# Mutating a nanobody against Pcc1

The target is the archaeal transcription factor Pcc1.

Target sequence: MHKAEFVLEFETEKEAKIIFNSLYPEIKHRIPKTMVETKLSKSKIFLTICANTTSSLRAACNSYLRWIKTAVDVKDKISK

Starting nanobody, numbered sequentially along the chain: EVQLVESGGGLVQAGGSLRLSCVASGISITNLILAWYRQPPGNERDWVATIWRRITGYADSVKGRFTVSRDNAKNTLYLQMNSLEPEDTATYYCWDLMREIWGQGTLVTVSS

Every structure here is predicted, and every binding outcome is inferred from those predictions rather than measured.

## CDR2 along the target's strand and helical face

The first mutant changes Tyr58 to Phe in CDR2, and by the model it is about as likely to bind as the starting design, which remains the reference. Either residue forms a backbone hydrogen bond with the target's Glu5, so the hydroxyl seems dispensable. Framework Asp46 loses its contact with the target's Thr54 at no apparent cost.

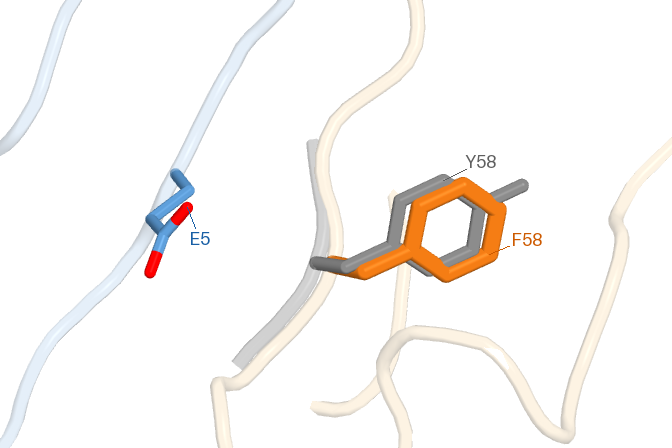
Tyr58 to Phe, with the old side chain in gray, the new one in orange and the target's Glu5 in blue. Here and below, any dashes link polar atoms that lie close in one sampled model; the discussion ignores those that don't recur across predictions.

Thr50 to Asp, also in CDR2, makes binding less likely in the model. The threonine rests against the target's Phe6 and Leu65, whereas the mutant cannot be placed reliably. There are no new contacts to interpret, but burying a carboxylate beside two hydrophobic side chains is probably costly.

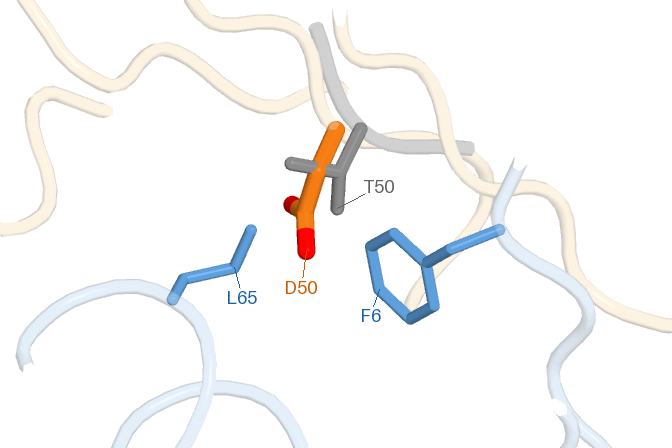
Thr50 to Asp, with the target's Phe6 and Leu65.

With Tyr58 to Arg, the predicted chance of binding hardly moves. The backbone hydrogen bond to the target's Glu5 persists, and despite their opposite charges the two side chains form no salt bridge. Main-chain pairing like this can tolerate quite different side chains.

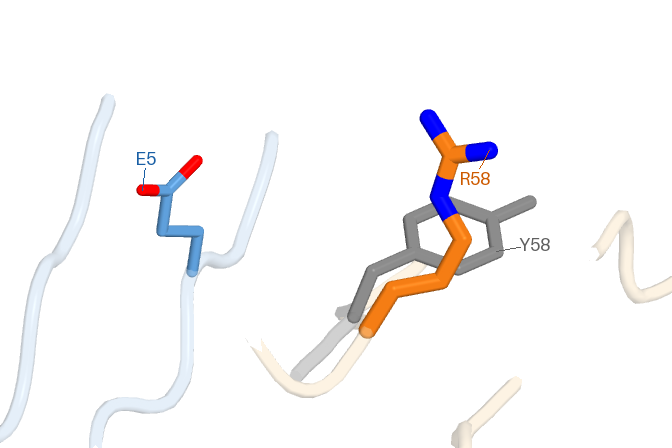
Tyr58 to Arg beside the target's Glu5.

Changing CDR2's Arg53 to Phe gives a mutant that the model finds less likely to bind. Arginine forms a salt bridge with Asp76 on the target's helical face, while phenylalanine finds no lasting partner. Losing the charge pair is the likely cause.

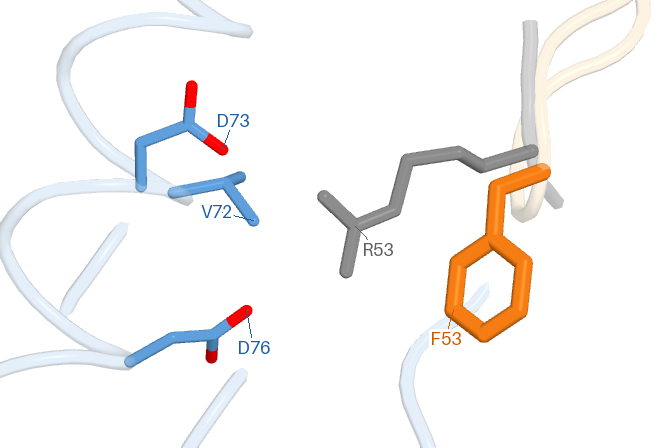
Arg53 to Phe, with the target's Val72, Asp73 and Asp76.

Tyr58 to Trp is more likely to bind, by the model, and becomes the reference. Tryptophan keeps the backbone bond to the target's Glu5 and also lies against Glu5 and Val7. Its broad indole ring apparently covers strand surface that Tyr, Phe and Arg do not, outweighing a lost contact between the binder's Thr50 and the target's Phe6.

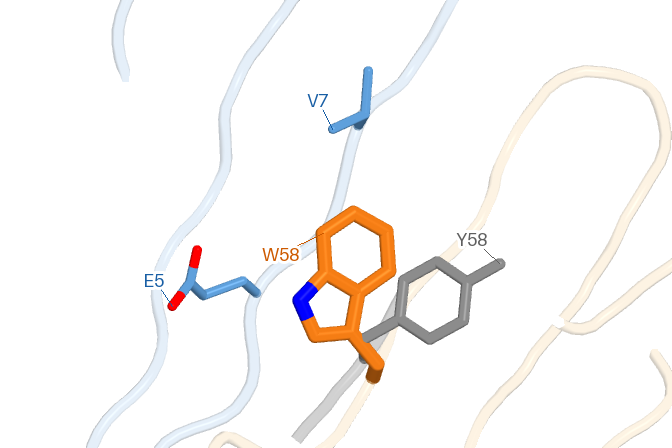
Tyr58 to Trp, with the target's Glu5 and Val7.

Next door, Gly57 to Ala leaves the nanobody far less likely to bind in the model. Glycine only grazes the target's Glu5 and Phe6, yet with alanine no dependable complex emerges. There may be no room for a side chain, or the backbone may need a conformation that favors glycine.

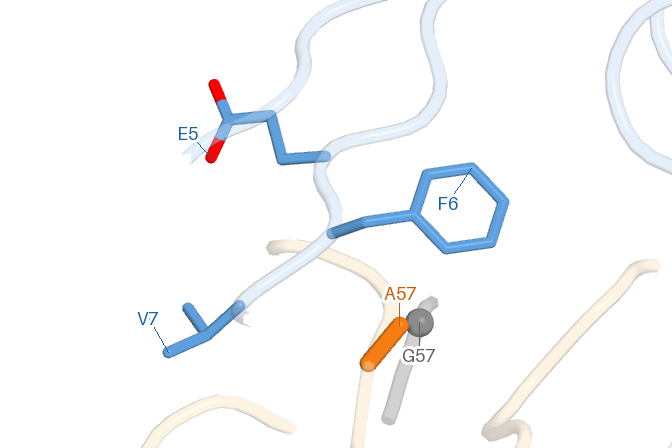
Gly57 to Ala, with the target's Glu5, Phe6 and Val7.

For Arg53 to Tyr, the model makes binding much less likely. The salt bridge to the target's Asp76 disappears, and tyrosine merely brushes Glu11 in a target loop. The binder's Arg54 gains a salt bridge to that glutamate, which evidently does not compensate. As with phenylalanine, a ring seems a poor substitute for the charge.

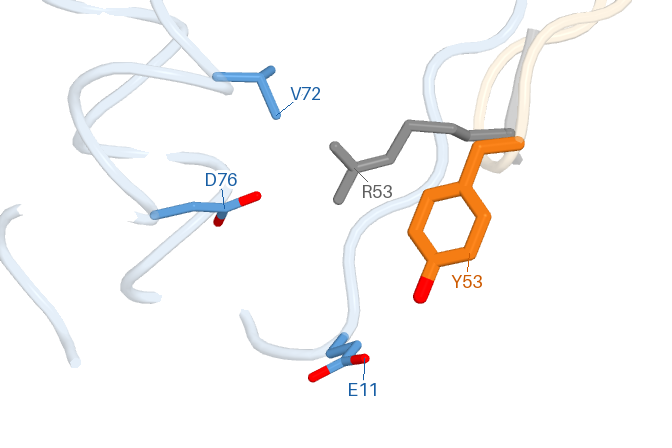
Arg53 to Tyr, with the target's Glu11, Val72 and Asp76.

Mutating Thr56 to Trp in CDR2 leaves the modelled likelihood of binding about level, so threonine stays. The backbone hydrogen bond to the target's Val7 survives, and the indole adds contact with the target's Glu9. Touching a flexible, charged side chain may simply be worth little here.

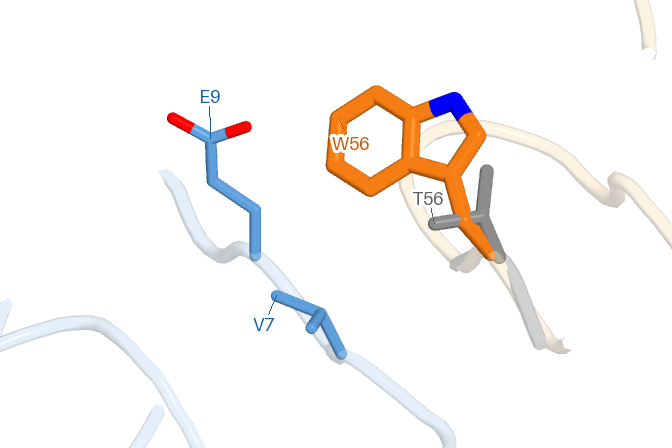
Thr56 to Trp, with the target's Val7 and Glu9.

## Position 52 and its CDR2 neighbors

Trp52 to Phe makes the nanobody far more likely to bind, according to the model, and this mutant, which retains Trp58, becomes the reference. Tryptophan touches Ile68, Lys69 and Val72 on the target's helical face, while phenylalanine keeps only Lys69. Meanwhile, Ile33 in CDR1 gains contact with the target's Leu65. The smaller ring may let its neighbors settle more comfortably, though the contacts alone do not explain so large a gain.

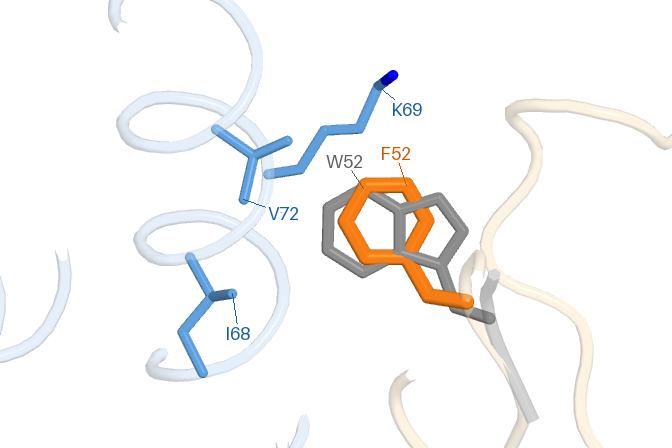
Trp52 to Phe, with the target's Ile68, Lys69 and Val72.

After Gly57 to Trp, predicted binding is far less likely. Where glycine lightly touches the target's Glu5 and Phe6, tryptophan yields no trustworthy arrangement of the two proteins. Together with the alanine result, this suggests a need for glycine itself.

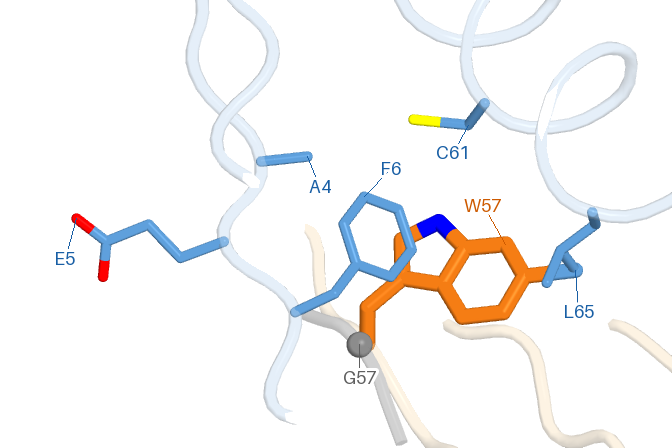
Gly57 to Trp, with the target's Ala4, Glu5, Phe6, Cys61 and Leu65.

Reverting Trp58 to Tyr lowers the modelled likelihood of binding. The backbone bond to the target's Glu5 remains, but the packing against Glu5 and Val7 goes. The indole therefore seems to contribute with either Trp or Phe at binder position 52.

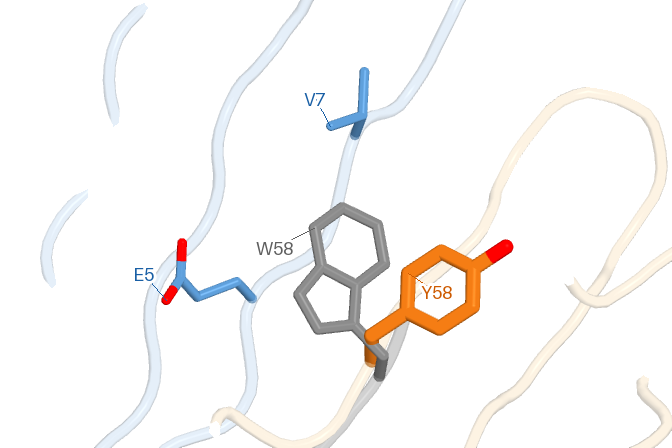
Trp58 to Tyr, with the target's Glu5 and Val7.

Shortening Ile55 to Val produces a mutant less likely to bind, by the model. Both residues contact Leu8 on the target's strand, but the binder's neighboring Arg54 loses its salt bridge to the target's Glu9. Isoleucine's extra carbon may help seat this stretch of CDR2.

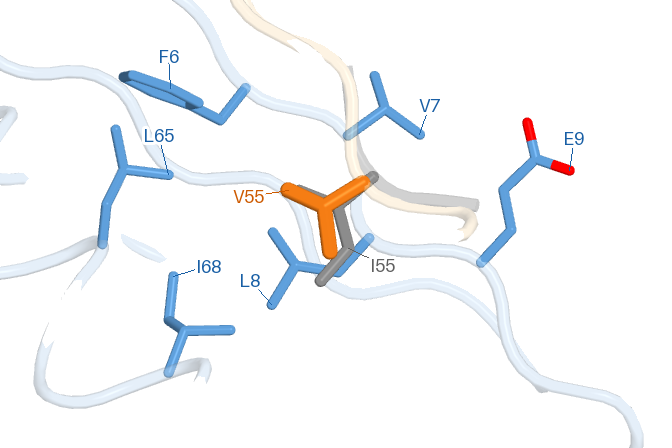
Ile55 to Val, with target residues including Phe6, Leu8, Glu9 and Ile68.

Phe52 to Tyr is predicted to be about as likely to bind as the reference, which keeps phenylalanine. Either ring lies against the target's Lys69, and the hydroxyl adds no new interaction. A single aromatic ring appears to be the useful feature.

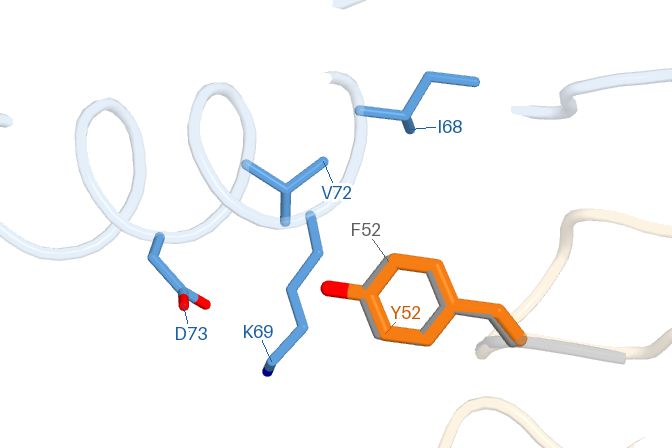
Phe52 to Tyr, with the target's Ile68, Lys69, Val72 and Asp73.

Ile55 to Thr comes out of the model less likely to bind. As with valine, contact with the target's Leu8 persists while the bridge from the binder's Arg54 to the target's Glu9 breaks. Since the polar and nonpolar replacements behave alike, lost bulk is a better explanation than polarity.

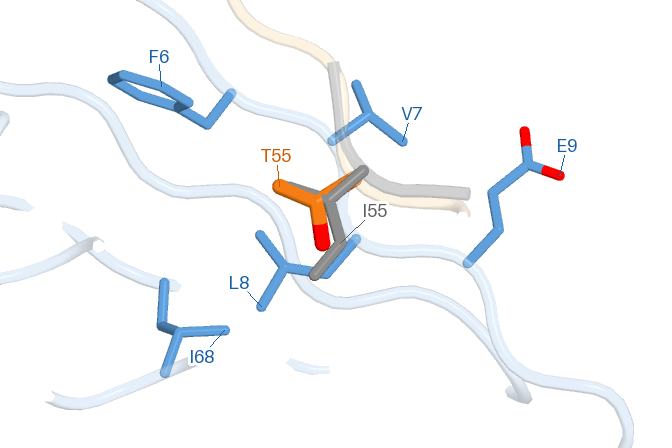
Ile55 to Thr, with the target's Phe6, Val7, Leu8, Glu9 and Ile68.

Changing the binder's Arg54 to Thr reduces the predicted chance of binding. Arginine meets the target's Glu9 through a backbone hydrogen bond, packing and a salt bridge. Threonine still touches Glu9 and bonds to its backbone, which points to the missing charge pair as the main loss.

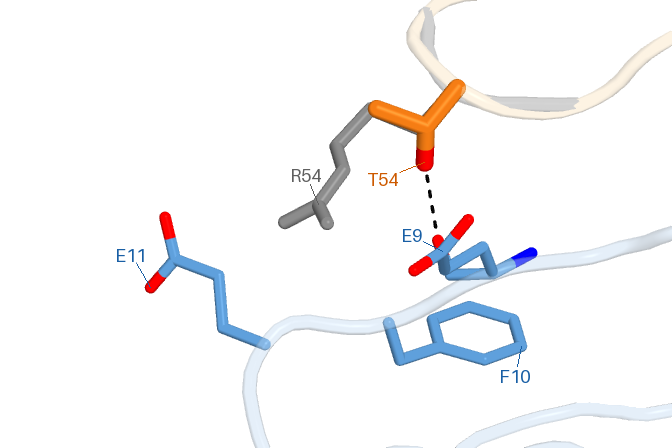
Arg54 to Thr, with the target's Glu9, Phe10 and Glu11.

## The helical face around the target's Leu65 and Lys69

With Phe52 to Asp, the model finds binding much less likely. Aspartate scarcely reaches the target's Lys69, where the ring rested. The binder's Ile33 and Thr50 both leave the target's Leu65, and its Arg54 stops packing against Glu9. Framework Tyr37, Arg45 and Asp46 gain contacts with the target's Asn62, Arg58 and Thr54, respectively, suggesting that the nanobody shifts away from its hydrophobic footing.

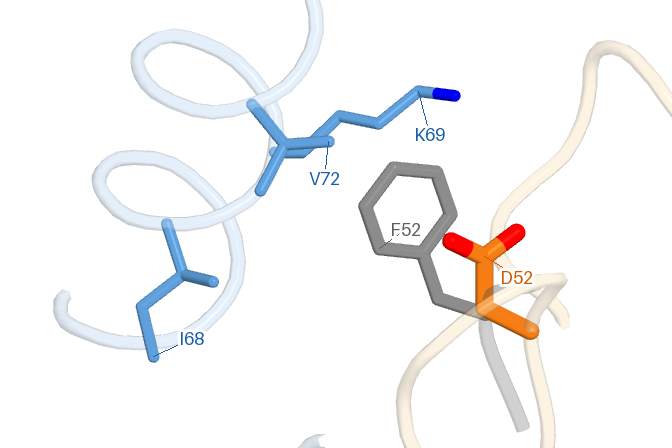
Phe52 to Asp, with the target's Ile68, Lys69 and Val72.

In CDR1, Ile33 to Phe is far less likely to bind, by the model. Isoleucine fits against the target's Leu65 and Lys69, but the mutant's position on the target is uncertain. A rigid ring is plausibly too large for this space.

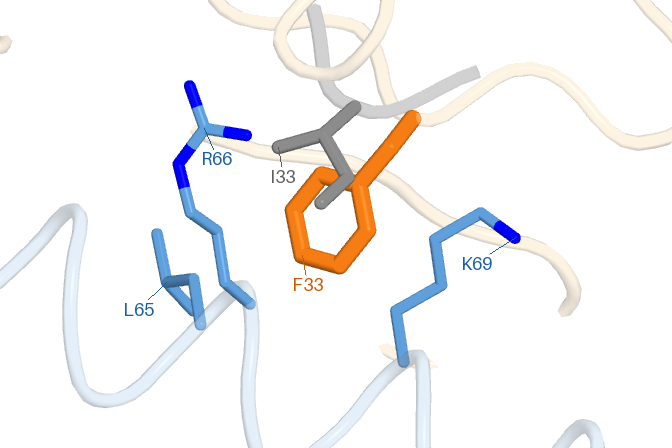
Ile33 to Phe, with the target's Leu65, Arg66 and Lys69.

Leu97 to Trp, in CDR3, sharply lowers the predicted likelihood of binding. Leucine contacts the target's Asn62, Leu65 and Arg66, while tryptophan adds a hydrogen bond to Asn62 but gives up Leu65. The binder also loses Tyr37's contact with the target's Arg58, Thr50's with Leu65, and Arg54's salt bridge to Glu9. Such scattered losses suggest that the indole pushes the surfaces out of alignment.

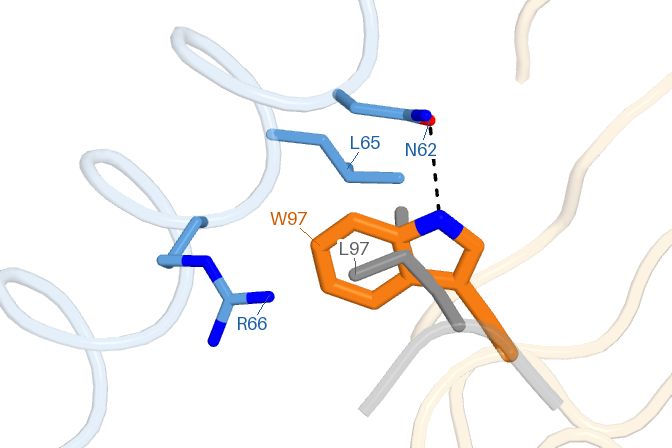
Leu97 to Trp, with the target's Asn62, Leu65 and Arg66.

Back in CDR2, Phe52 to Glu makes binding far less likely in the model. Glutamate replaces ring packing with a salt bridge to the target's Lys69, and CDR3's Met98 loses contact with that lysine. The binder's Arg54 trades its packing and salt bridge with the target's Glu9 for contacts with Phe10 and Val72 and a bridge to Glu15. Lys69 seems to serve better here as a hydrocarbon surface than as a charge partner.

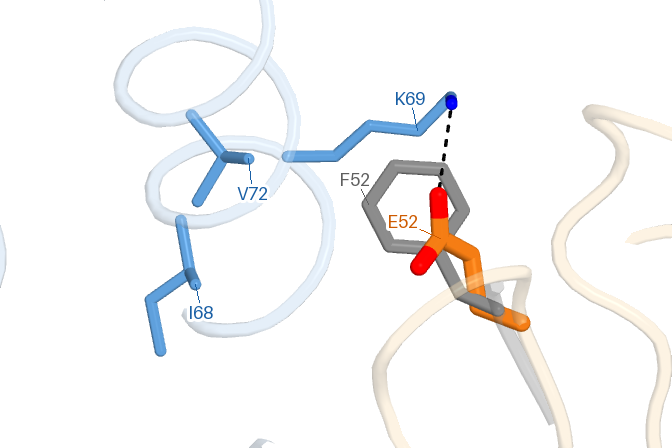
Phe52 to Glu, with the target's Ile68, Lys69 and Val72.

## The whole interface

The best design carries Trp52 to Phe and Tyr58 to Trp. By the model, it is far more likely to bind than the starting nanobody, and its interface is predicted with confidence.

Final sequence: EVQLVESGGGLVQAGGSLRLSCVASGISITNLILAWYRQPPGNERDWVATIFRRITGWADSVKGRFTVSRDNAKNTLYLQMNSLEPEDTATYYCWDLMREIWGQGTLVTVSS

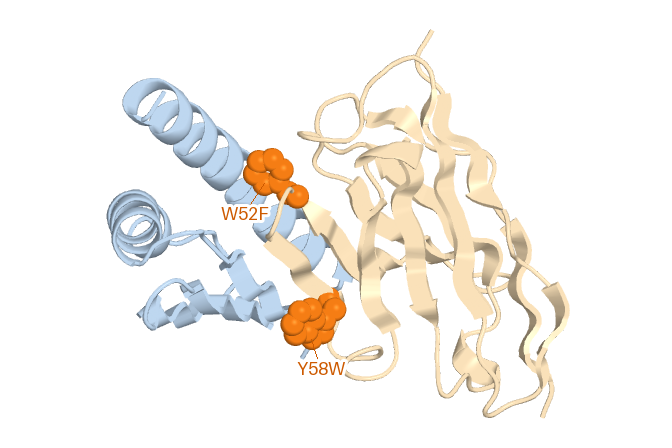
The final complex, with Pcc1 in pale blue, the nanobody in pale orange and its changed side chains, Phe52 and Trp58, as orange spheres.

Along Pcc1's strand, the predictions favor backbone pairing of the binder's Arg54, Thr56, Trp58 and Asp60 with the target's Glu9, Val7, Glu5 and Lys3, respectively. Among the residues tried, the binder does best with tryptophan at 58, glycine at 57 and isoleucine at 55, while 56 accepts threonine or tryptophan. Arginines are favored at 53 and 54, where they pair with the target's Asp76 and Glu9.

On the helical face, the predictions favor moderately sized, largely hydrophobic side chains: Phe or Tyr at binder position 52 against the target's Lys69, with Ile33, Thr50 and Leu97 gathered around the target's Leu65. The binder's Tyr37, Trp47, Lys63, Met98 and Glu100 also contribute contacts to the interface, but no mutant tests them.

The predictions argue against acids at binder positions 50 and 52, bulky rings at 33 and 97, smaller residues at 55, and replacing Gly57 or either of the CDR2 arginines. A new hydrogen bond or salt bridge seems to be worth little on this target when it comes at the expense of the surrounding packing.